Nanobody swaps against the glucose-specific EIIA component, trial by trial

The target is the PTS system glucose-specific EIIA component, and the binder is a nanobody.

Target sequence: MGLFDKLFGSKQKESQEIKIYAPLTGEIVNIEDVPDVVFSEKIVGDGVAIRPSGDTIVAPVNGTIGKIFETNHAFSIESEEGVELFVHFGIDTVELKGEGFTRLAQEGQTVKVGEPIIKFDLALLEGKAKSVLTPIVISNMDEISNLSKLNGQVVAGESVVLTLTK
Starting nanobody: DVQLVESGGGLVQAGGSLGLSCAASGTISDYNVAGWYRQAPGKQREMVATSFPDGKIKYADSAKGRFTISRDNAKNTVYLQMNSLKPEDTAVYYCNYVVYYEDLGFLSYWGQGTQVTVSS

Backbone model:
Amino acid sequence: MGLFDKLFGSKQKESQEIKIYAPLTGEIVNIEDVPDVVFSEKIVGDGVAIRPSGDTIVAPVNGTIGKIFETNHAFSIESEEGVELFVHFGIDTVELKGEGFTRLAQEGQTVKVGEPIIKFDLALLEGKAKSVLTPIVISNMDEISNLSKLNGQVVAGESVVLTLTK
Amino acid sequence: DVQLVESGGGLVQAGGSLGLSCAASGTISDYNVAGWYRQAPGKQREMVATSFPDGKIKYADSAKGRFTISRDNAKNTVYLQMNSLKPEDTAVYYCNYVVYYEDLGFLSYWGQGTQVTVSS
């Protein structure tokens, strides 16, 4: 067993791994299984979806909120590391015209992981939306290396859903 | 404020061809996704062909090699040429546009559908 190999090989500085936290509590679903070609064919970007079980969407990264759409169903956020994320609650949920959503944050607001952004009424939305599957995608994939996707149950602001390097 | 009208459906013998068209009224930004879906009785609506803003085209496995999607953006019209038709292609065919709006995000518009019936 080479002590030399341990000293030099195992002590390499880890590259800039960036963690994306769950913006909502639920279960991770493959993005390809979302019933909307805009997301399932990754035209917006690559990532995962979450089947929600909570009532609040929170910041998935430390960063700055970009756009919150007029009907409060989706928002963009840019992390401190320059990762651009798009979080879109459900599918065709813009058609609900804001019903079931309450905006808690503002465009341009600086946030930390876990800070509330949008409150939602899951029971109402499950009754009215085409799907509540919620894409979380990186919209600047050209700047991203080594995207890894996790699976399973997640807790908003606590569980990691994606890791990547730039 | 976008309305879609499909046309070109009808009855055709197996092995035949049909051309579908879908005219969109209203304002459509150049950044949009246009496509064709179909729904047979008792089944879920399924994608048949999709044309993306970057020029990529995707076909369902059942349509590859037989169907061709195309557009005429000057007329706001999307087409589906269907060749070598089979009885299992019998369905109502819907066009779909997904249009991006800066304040609202992606809005999906659907036509009322056109019936395609393929007899054996």
């Amino acid at each position: 067993m080479g002590l030399f190999d341990k000293l030099f090989g195992s002590k390499q500085k880890e590259s800039q791994e960036i963690k994306i936290y769950a913006p909502l509590t639920g279960e991770i679903v493959n993005i390809e299984d979302v019933p909307d070609v805009v997301f399932s064919e990754k035209i917006v970007g690559d990532g995962v979806a979450i089947r929600p079980s909570g009532d609040t969407i929170v910041a998935p990264v430390n960063g700055t909120i970009g756009k919150i759409f007029e009907t409060n169903h989706a928002f963009s956020i840019e992390s401190e590391e320059g990762v651009e994320l798009f979080v879109h609650f459900g599918i065709d949920t813009v058609e609900l015209k804001g019903e079931g959503f309450t905006r808690l944050a503002q465009e341009g607001q600086t946030v930390k992981v876990g800070e509330p952004i949008i409150k939602f009424d899951l029971a109402l939305l499950e009754g009215k939306a085409k799907s509540v599957l919620t894409p979380i995608v990186i919209s600047n994939m050209d700047e991203i290396s080594n995207l890894s996707k996790l699976n399973g149950q997640v807790v908003a602001g606590e569980s990691v859903v994606l890791t990547l390097t730039k | 404020d976008v309305q879609l009208v499909e046309s070109g459906g009808g009855l055709v013998q197996a092995g035949g061809s049909l051309g579908l068209s879908c005219a969109a009224s209203g304002t459509i930004s150049d950044y949009n996704v246009a496509g064709w879906y179909r729904q047979a009785p008792g089944k879920q609506r399924e994608m048949v062909a999709t044309s993306f803003p970057d020029g990529k085209i995707k076909y369902a496995d059942s349509a590859k090699g037989r169907f061709t999607i195309s557009r005429d953006n000057a007329k706001n019209t999307v087409y589906l040429q269907m060749n070598s038709l089979k009885p299992e292609d019998t369905a109502v065919y819907y066009c779909n546009y997904v249009v991006y709006y800066e304040d609202l995000g992606f809005l999906s518009y659907w036509g009322q559908g056109t019936q395609v019936t393929v007899s054996s």

Every structure and verdict below is a structure prediction model's opinion of the interface; nothing here was measured at the bench.

Trial 1 made one swap in the starting design, L104H, in the binder's CDR3 (numbering runs straight along each chain). The modelled interface improved plainly, so this became the incumbent. Leu104 had rested against the target's Glu70 and Val94, while His104 kept only Val94. The binder also resettled: its Val33 reached the target's Ile43 and its Tyr37 reached Val37, while Phe52 and Lys58 lost their packing against Glu41 and Pro53 its contact with Ile43. These exchanges don't clearly explain the gain.

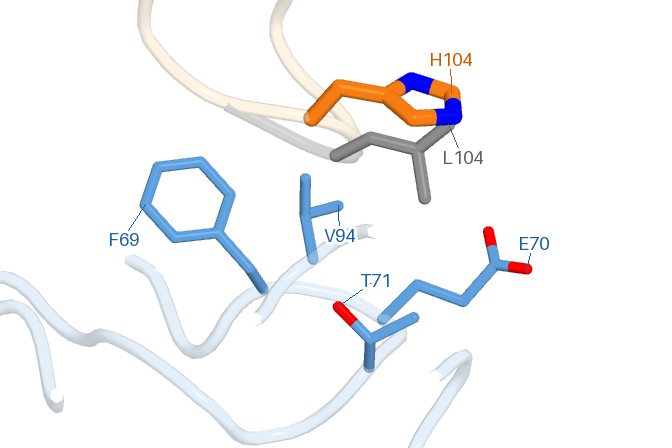
L104H in close-up, with the old side chain gray, the new one orange and the target's Phe69, Glu70, Thr71 and Val94 blue. Each close-up shows one of several predicted models, with close polar atoms joined by dashes; the text goes by what most predictions agree on, which may be fewer bonds.

Trial 2 tested S108L, late in CDR3. The modelled interface deteriorated severely, and the incumbent stayed. Ser108 had made only light contact with the target's Asp36, Val37 and Val38. With leucine there, the model gave no placement worth trusting, so no new contacts can be described. Perhaps the extra bulk could not be accommodated with the rest of the loop as it was.

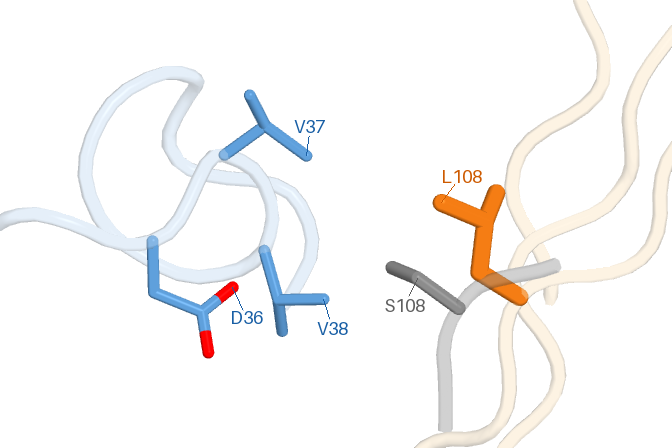
S108L beside the target's Asp36, Val37 and Val38.

Trial 3 combined K56R in CDR2 with V98I and H104L in CDR3. The modelled interface held about level, and the incumbent was kept. Lys56 had formed a salt bridge with the target's Asp142; Arg56 formed one with Glu41 instead, plus a hydrogen bond to that residue's backbone. Ile98 still touched Val38 but lost Ile43, and Leu104 regained Glu70 alongside Val94. Elsewhere, the binder's Tyr31 gained Ile43 while Val33 lost it. The gains and losses may simply have offset each other.

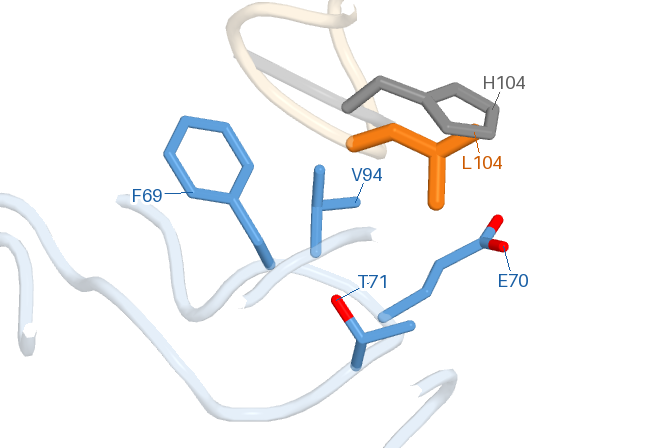
H104L, with the target's Phe69, Glu70, Thr71 and Val94.

Trial 4 paired D54Q in CDR2 with Y100Q in CDR3. A severe deterioration of the modelled interface followed, and neither swap was carried forward. Asp54 had sat near the target's Asp142, a like-charge pairing, and Tyr100 had lain against Phe69. Neither glutamine kept a steady contact. Losing the aromatic side chain beside Phe69 is a plausible cause, but the two swaps were never separated.

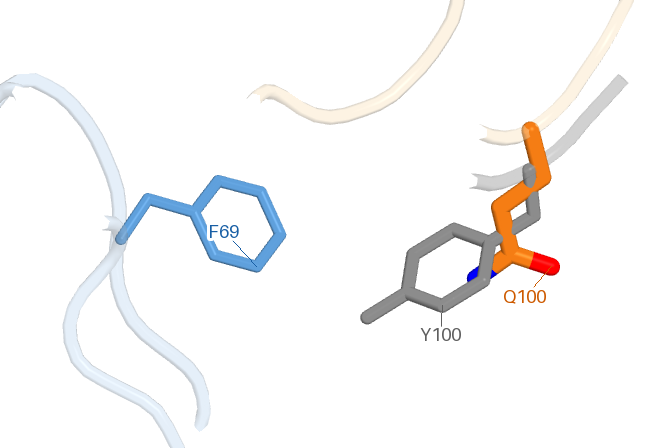
Y100Q next to the target's Phe69.

Trial 5 brought together V98I, H104L and S108L, all in CDR3. This time the modelled interface improved plainly, and all three swaps entered the incumbent. Ile98 kept valine's contacts with the target's Val38 and Ile43, and Leu104 kept histidine's contact with Val94. Leu108 now packed against Val37 and Val38, where serine had made only light contact, though the binder's Phe106 lost Val38. A nonpolar side chain suits those two valines, which may have helped. Yet S108L had failed on its own in trial 2, so its value seems to depend on its neighbours, and the credit belongs to the set.

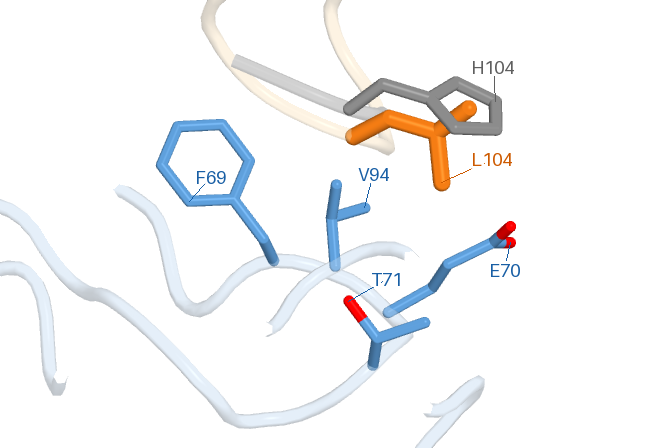
H104L as made in this combination, with the target's Phe69, Glu70, Thr71 and Val94.

Trial 6 joined F52T in CDR2 to E102L in CDR3. The modelled interface deteriorated severely, leaving the incumbent in place. Phe52 had packed against the target's Ile43, and Glu102 had lightly touched Lys67 and Phe69. The model could not place either replacement reliably. Threonine offers Ile43 less nonpolar surface, and leucine removes a negative charge near Lys67; either could matter, and the trial can't say which.

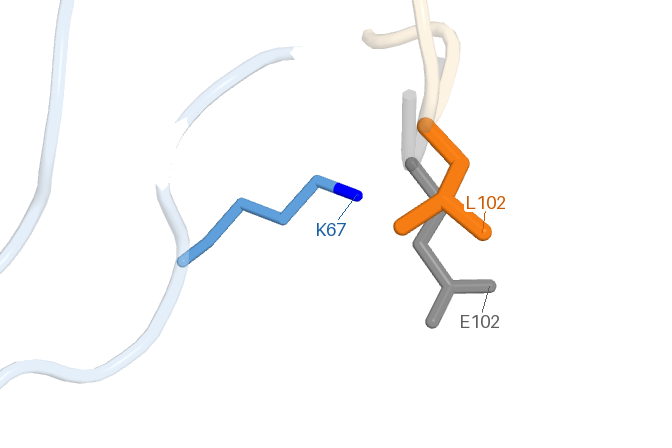
E102L near the target's Lys67.

Trial 7 changed a single CDR3 residue, G105R. The modelled interface deteriorated severely, and the incumbent stood. Gly105 had only brushed the target's Phe69, and the arginine version had no dependable placement. A likely reason is size: a long, charged side chain was introduced where there had been none.

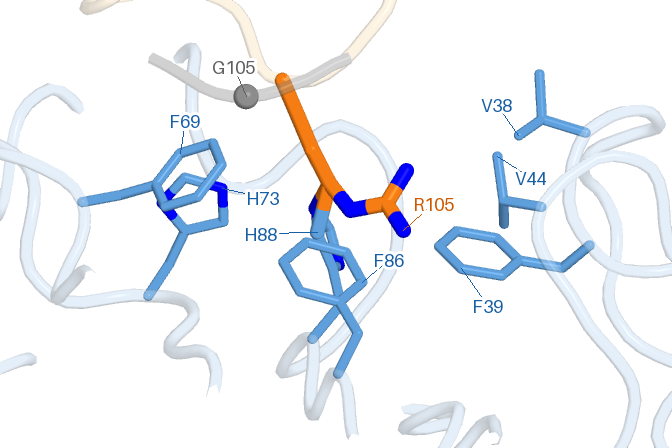
G105R among the target's Val38, Phe39, Val44, Phe69, His73, Phe86 and His88.

Trial 8 put Y31F in CDR1 together with K56R in CDR2 and L108Y in CDR3. The modelled interface deteriorated, though less drastically than in trial 7, and the incumbent was retained. On paper there were gains: Phe31 met the target's Ile43, while Arg56 formed a salt bridge with Glu41 and a hydrogen bond to its backbone. Tyr108, however, gave up leucine's contacts with Val37 and Val38 for a hydrogen bond and packing at Asp36. The binder's Val33 and Ile98 also lost Ile43. The new polar contacts may not have made up for the lost nonpolar ones.

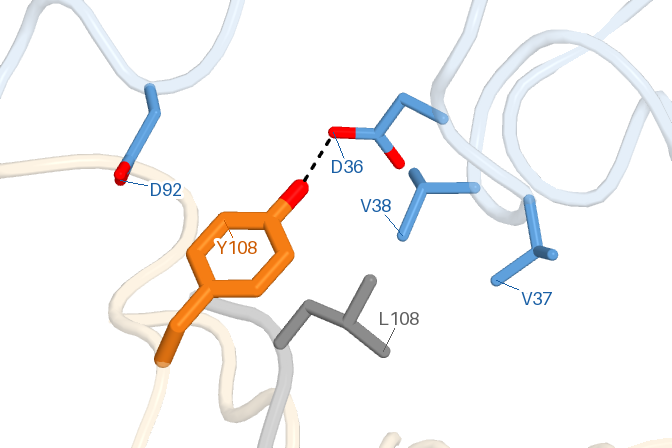
L108Y, with the target's Asp36, Val37, Val38 and Asp92.

Trial 9 altered CDR2 twice, with F52Y and K56L. The modelled interface was essentially unchanged, and the incumbent stayed as it was. Tyr52 held phenylalanine's contact with the target's Ile43, as might be expected from another aromatic side chain. Position 56 had no steady contact with the target before or after.

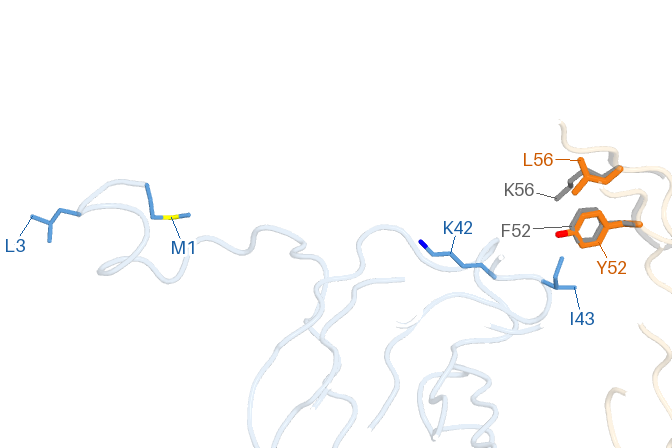
F52Y and K56L, with the target's Met1, Leu3, Lys42 and Ile43.

Trial 10 made two CDR3 swaps, I98V and F106P. The modelled interface improved plainly, and both were carried forward. Val98 touched the same target residues as isoleucine, Val38 and Ile43. Pro106 kept phenylalanine's contacts with Val44 and Phe86 and added Val38, while the binder's Tyr100 lost Phe69. The added contact is at 106, where a compact nonpolar residue seems to suit these neighbours, but the swaps were not tested apart.

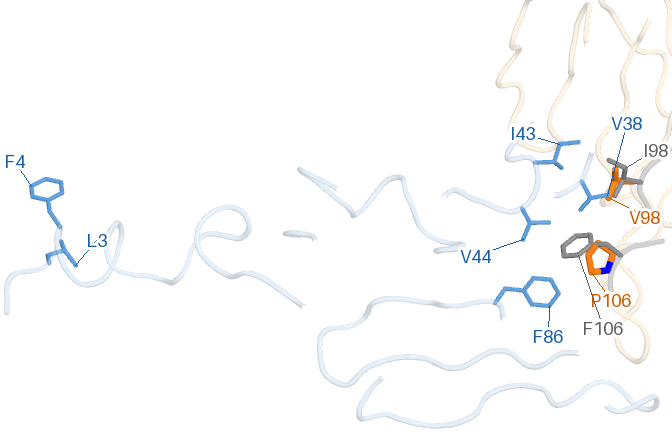
F106P and I98V, with the target's Leu3, Phe4, Val38, Ile43, Val44 and Phe86.

Trial 11 combined D103A and L104W in CDR3. The modelled interface deteriorated severely, and the incumbent kept its place. Asp103 had packed against the target's Glu70 and shared a backbone-to-backbone hydrogen bond with it, despite the like charges. Ala103 bonded through its backbone to Lys67 and Ser76 instead. Trp104 left Glu70 and Val94 for Lys67, with a backbone hydrogen bond to Ser76. The binder shifted, and its Phe52 lost Ile43. Tryptophan's bulk may have helped displace the loop, but alanine could have contributed too.

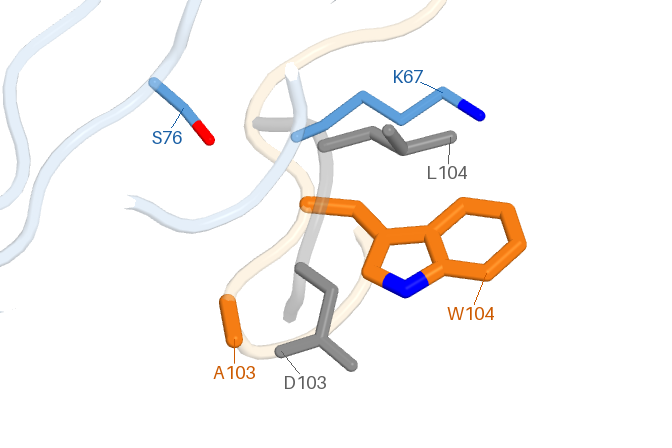
L104W and D103A near the target's Lys67 and Ser76, with the old binder laid onto the new pose.

Trial 12 returned to position 104 alone, with L104R. The modelled interface deteriorated plainly, and the swap was dropped. Arg104 kept the target's Val94 but lost the packing against Glu70, and no salt bridge with that acid appeared. A charged side chain is probably a poorer partner for Val94 than leucine.

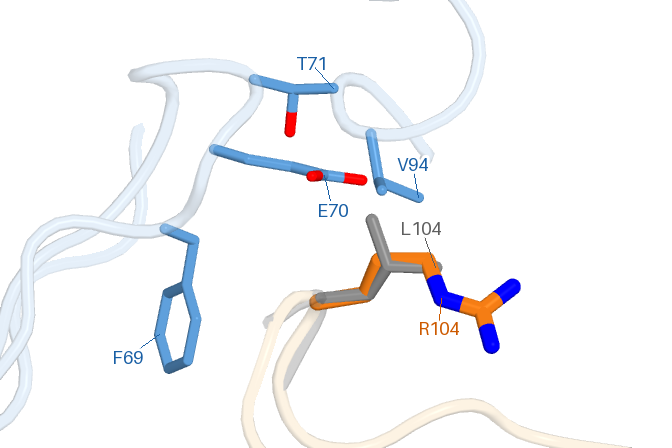
L104R, with the target's Phe69, Glu70, Thr71 and Val94.

Trial 13 set K58R in CDR2 alongside P106T in CDR3. The modelled interface deteriorated severely, so the incumbent was unchanged. Lys58 had lightly touched the target's Glu41, while Pro106 had packed against Val38, Val44 and Phe86. Neither new residue was placed with confidence. K58R preserves the positive charge, whereas threonine brings a polar group to a nonpolar spot, so P106T is the likelier culprit, though that remains unproven.

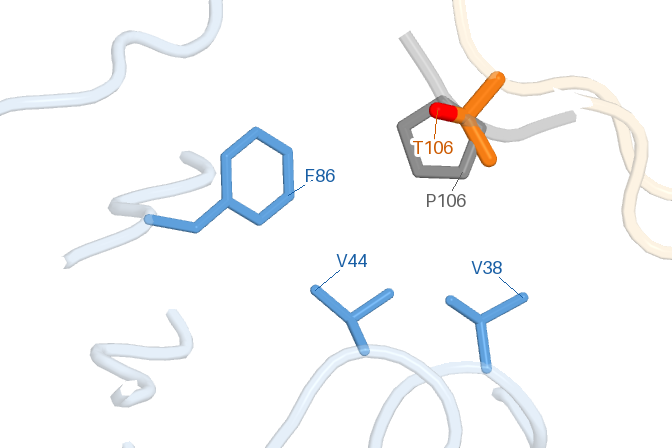
P106T beside the target's Val38, Val44 and Phe86, with the variant laid onto the earlier design's pose.

Trial 14 rewrote three neighbouring CDR3 residues with G105S, P106D and L107D. Again the modelled interface deteriorated severely, and nothing was carried forward. Pro106 had its three nonpolar partners, Leu107 had packed against the target's Val94, and Gly105 had lightly touched Phe69. The model offered no reliable position for the replacements. Two negative charges in place of nonpolar side chains are a reasonable explanation, with no way to apportion the blame.

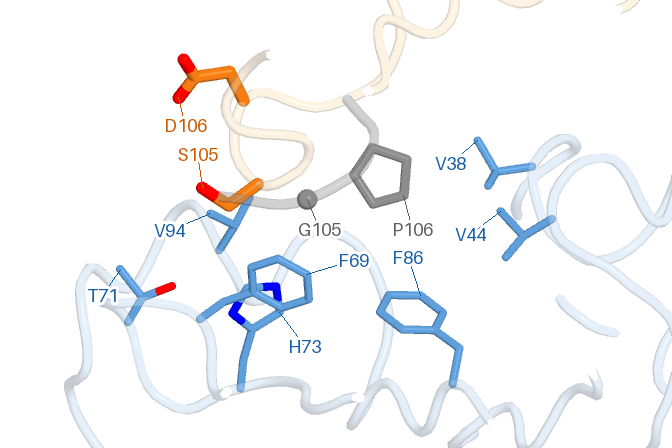
P106D and G105S among the target's Val38, Val44, Phe69, Thr71, His73, Phe86 and Val94, with the variant laid onto the earlier design's pose.

Trial 15 tested D103F by itself. The modelled interface deteriorated severely, and Asp103 remained in the incumbent. As with alanine in trial 11, the backbone hydrogen bond to the target's Glu70 gave way to ones with Lys67 and Ser76. The binder shifted, and its Val98 lost both Val38 and Ile43. Removing the like charge near Glu70 brought no benefit; phenylalanine's larger size may have forced the loop to move.

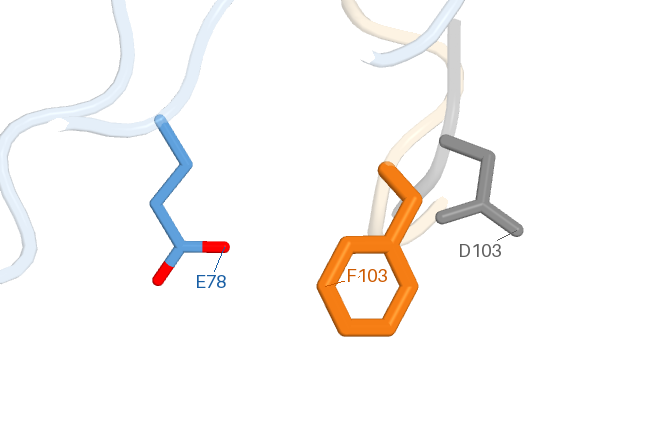
D103F near the target's Glu78, with the old binder laid onto the new pose.

Trial 16 paired L104E with P106F, both in CDR3. The modelled interface deteriorated severely, and the incumbent was kept. Leu104 had packed against the target's Glu70 and Val94, and Pro106 against Val38, Val44 and Phe86. Neither replacement had a trustworthy placement. Glutamate adds a negative charge near Glu70, a plausible problem, but this pair alone can't isolate it.

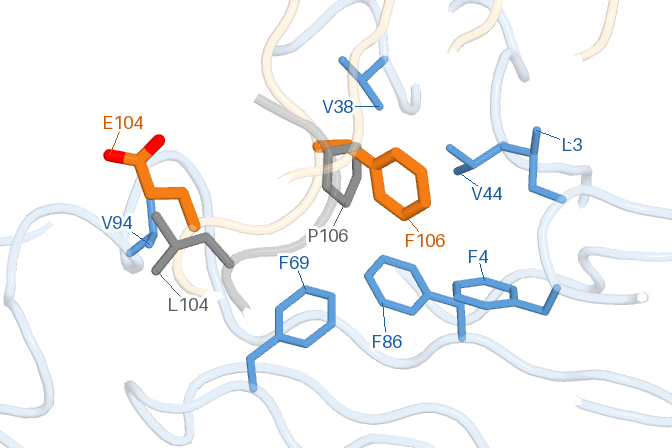
P106F and L104E, with the target's Leu3, Phe4, Val38, Val44, Phe69, Phe86 and Val94.

Trial 17 tried L104E alone. The modelled interface deteriorated severely here too, and the incumbent stood. Glu104 still touched the target's Val94 but lost its packing against Glu70, consistent with repulsion between like charges. This swap was therefore enough to spoil the prediction without P106F, whose own effect in trial 16 stays unknown.

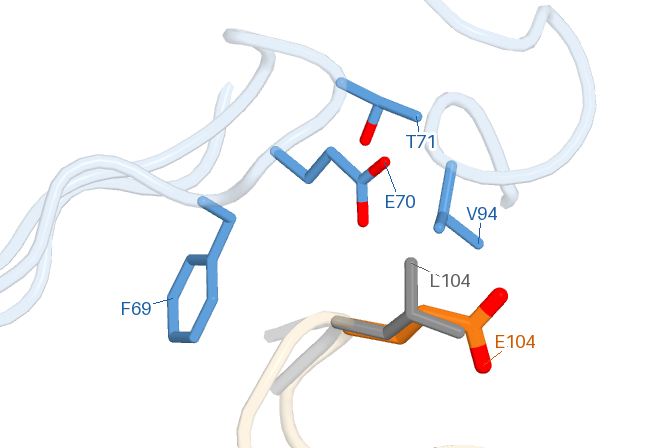
L104E, with the target's Phe69, Glu70, Thr71 and Val94.

The overall best was the design from trial 10, whose modelled interface was far better than the starting one. Positions 98 and 104 had returned to their original valine and leucine, so it differs from the start only by F106P and S108L.

Best design: DVQLVESGGGLVQAGGSLGLSCAASGTISDYNVAGWYRQAPGKQREMVATSFPDGKIKYADSAKGRFTISRDNAKNTVYLQMNSLKPEDTAVYYCNYVVYYEDLGPLLYWGQGTQVTVSS

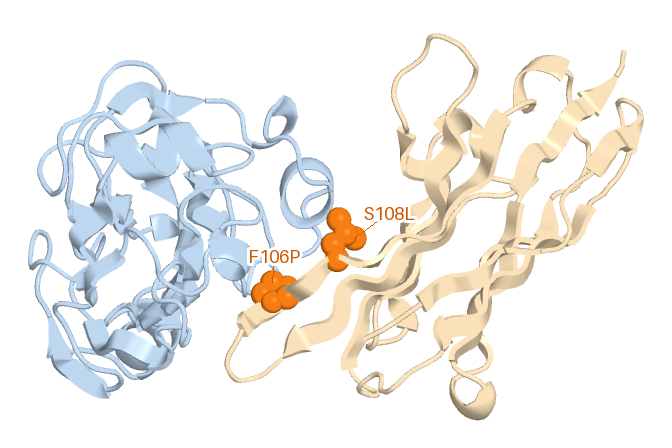
The whole final complex, with the target pale blue, the binder pale orange and the side chains that differ from the start shown as orange spheres.

What this target wants from a binder, as far as the predictions go, is a mostly nonpolar CDR3 fitted against Val37, Val38, Ile43, Val44, Phe86 and Val94. At 98, they favor valine or isoleucine, which seemed interchangeable. At 104, they favor leucine; histidine also did well in the early background, arginine was worse, and glutamate was much worse. Tryptophan there failed only in company with D103A. At 106, proline looks best, though its gain came alongside I98V. Leucine at 108 looks good only with suitable neighbours, and tyrosine there came with a decline in a triple swap. Leucine at 107 meets Val94, and its one replacement, aspartate, failed as part of a triple.

Keep Asp103: phenylalanine alone was enough to ruin the prediction, even though aspartate sits near the acidic Glu70. Keep Gly105 small, since arginine alone was just as damaging. In CDR2, an aromatic residue at 52 suits Ile43, with phenylalanine and tyrosine about equal, while position 56 appears tolerant. The evidence on Asp54, Tyr100, Glu102 and Lys58 comes only from paired swaps, so caution is wiser than a rule. Above all, the predictions advise against adding charge at 104 or bulk at 105, and against judging a swap apart from its neighbours: S108L failed in one background and belonged to the best design in another.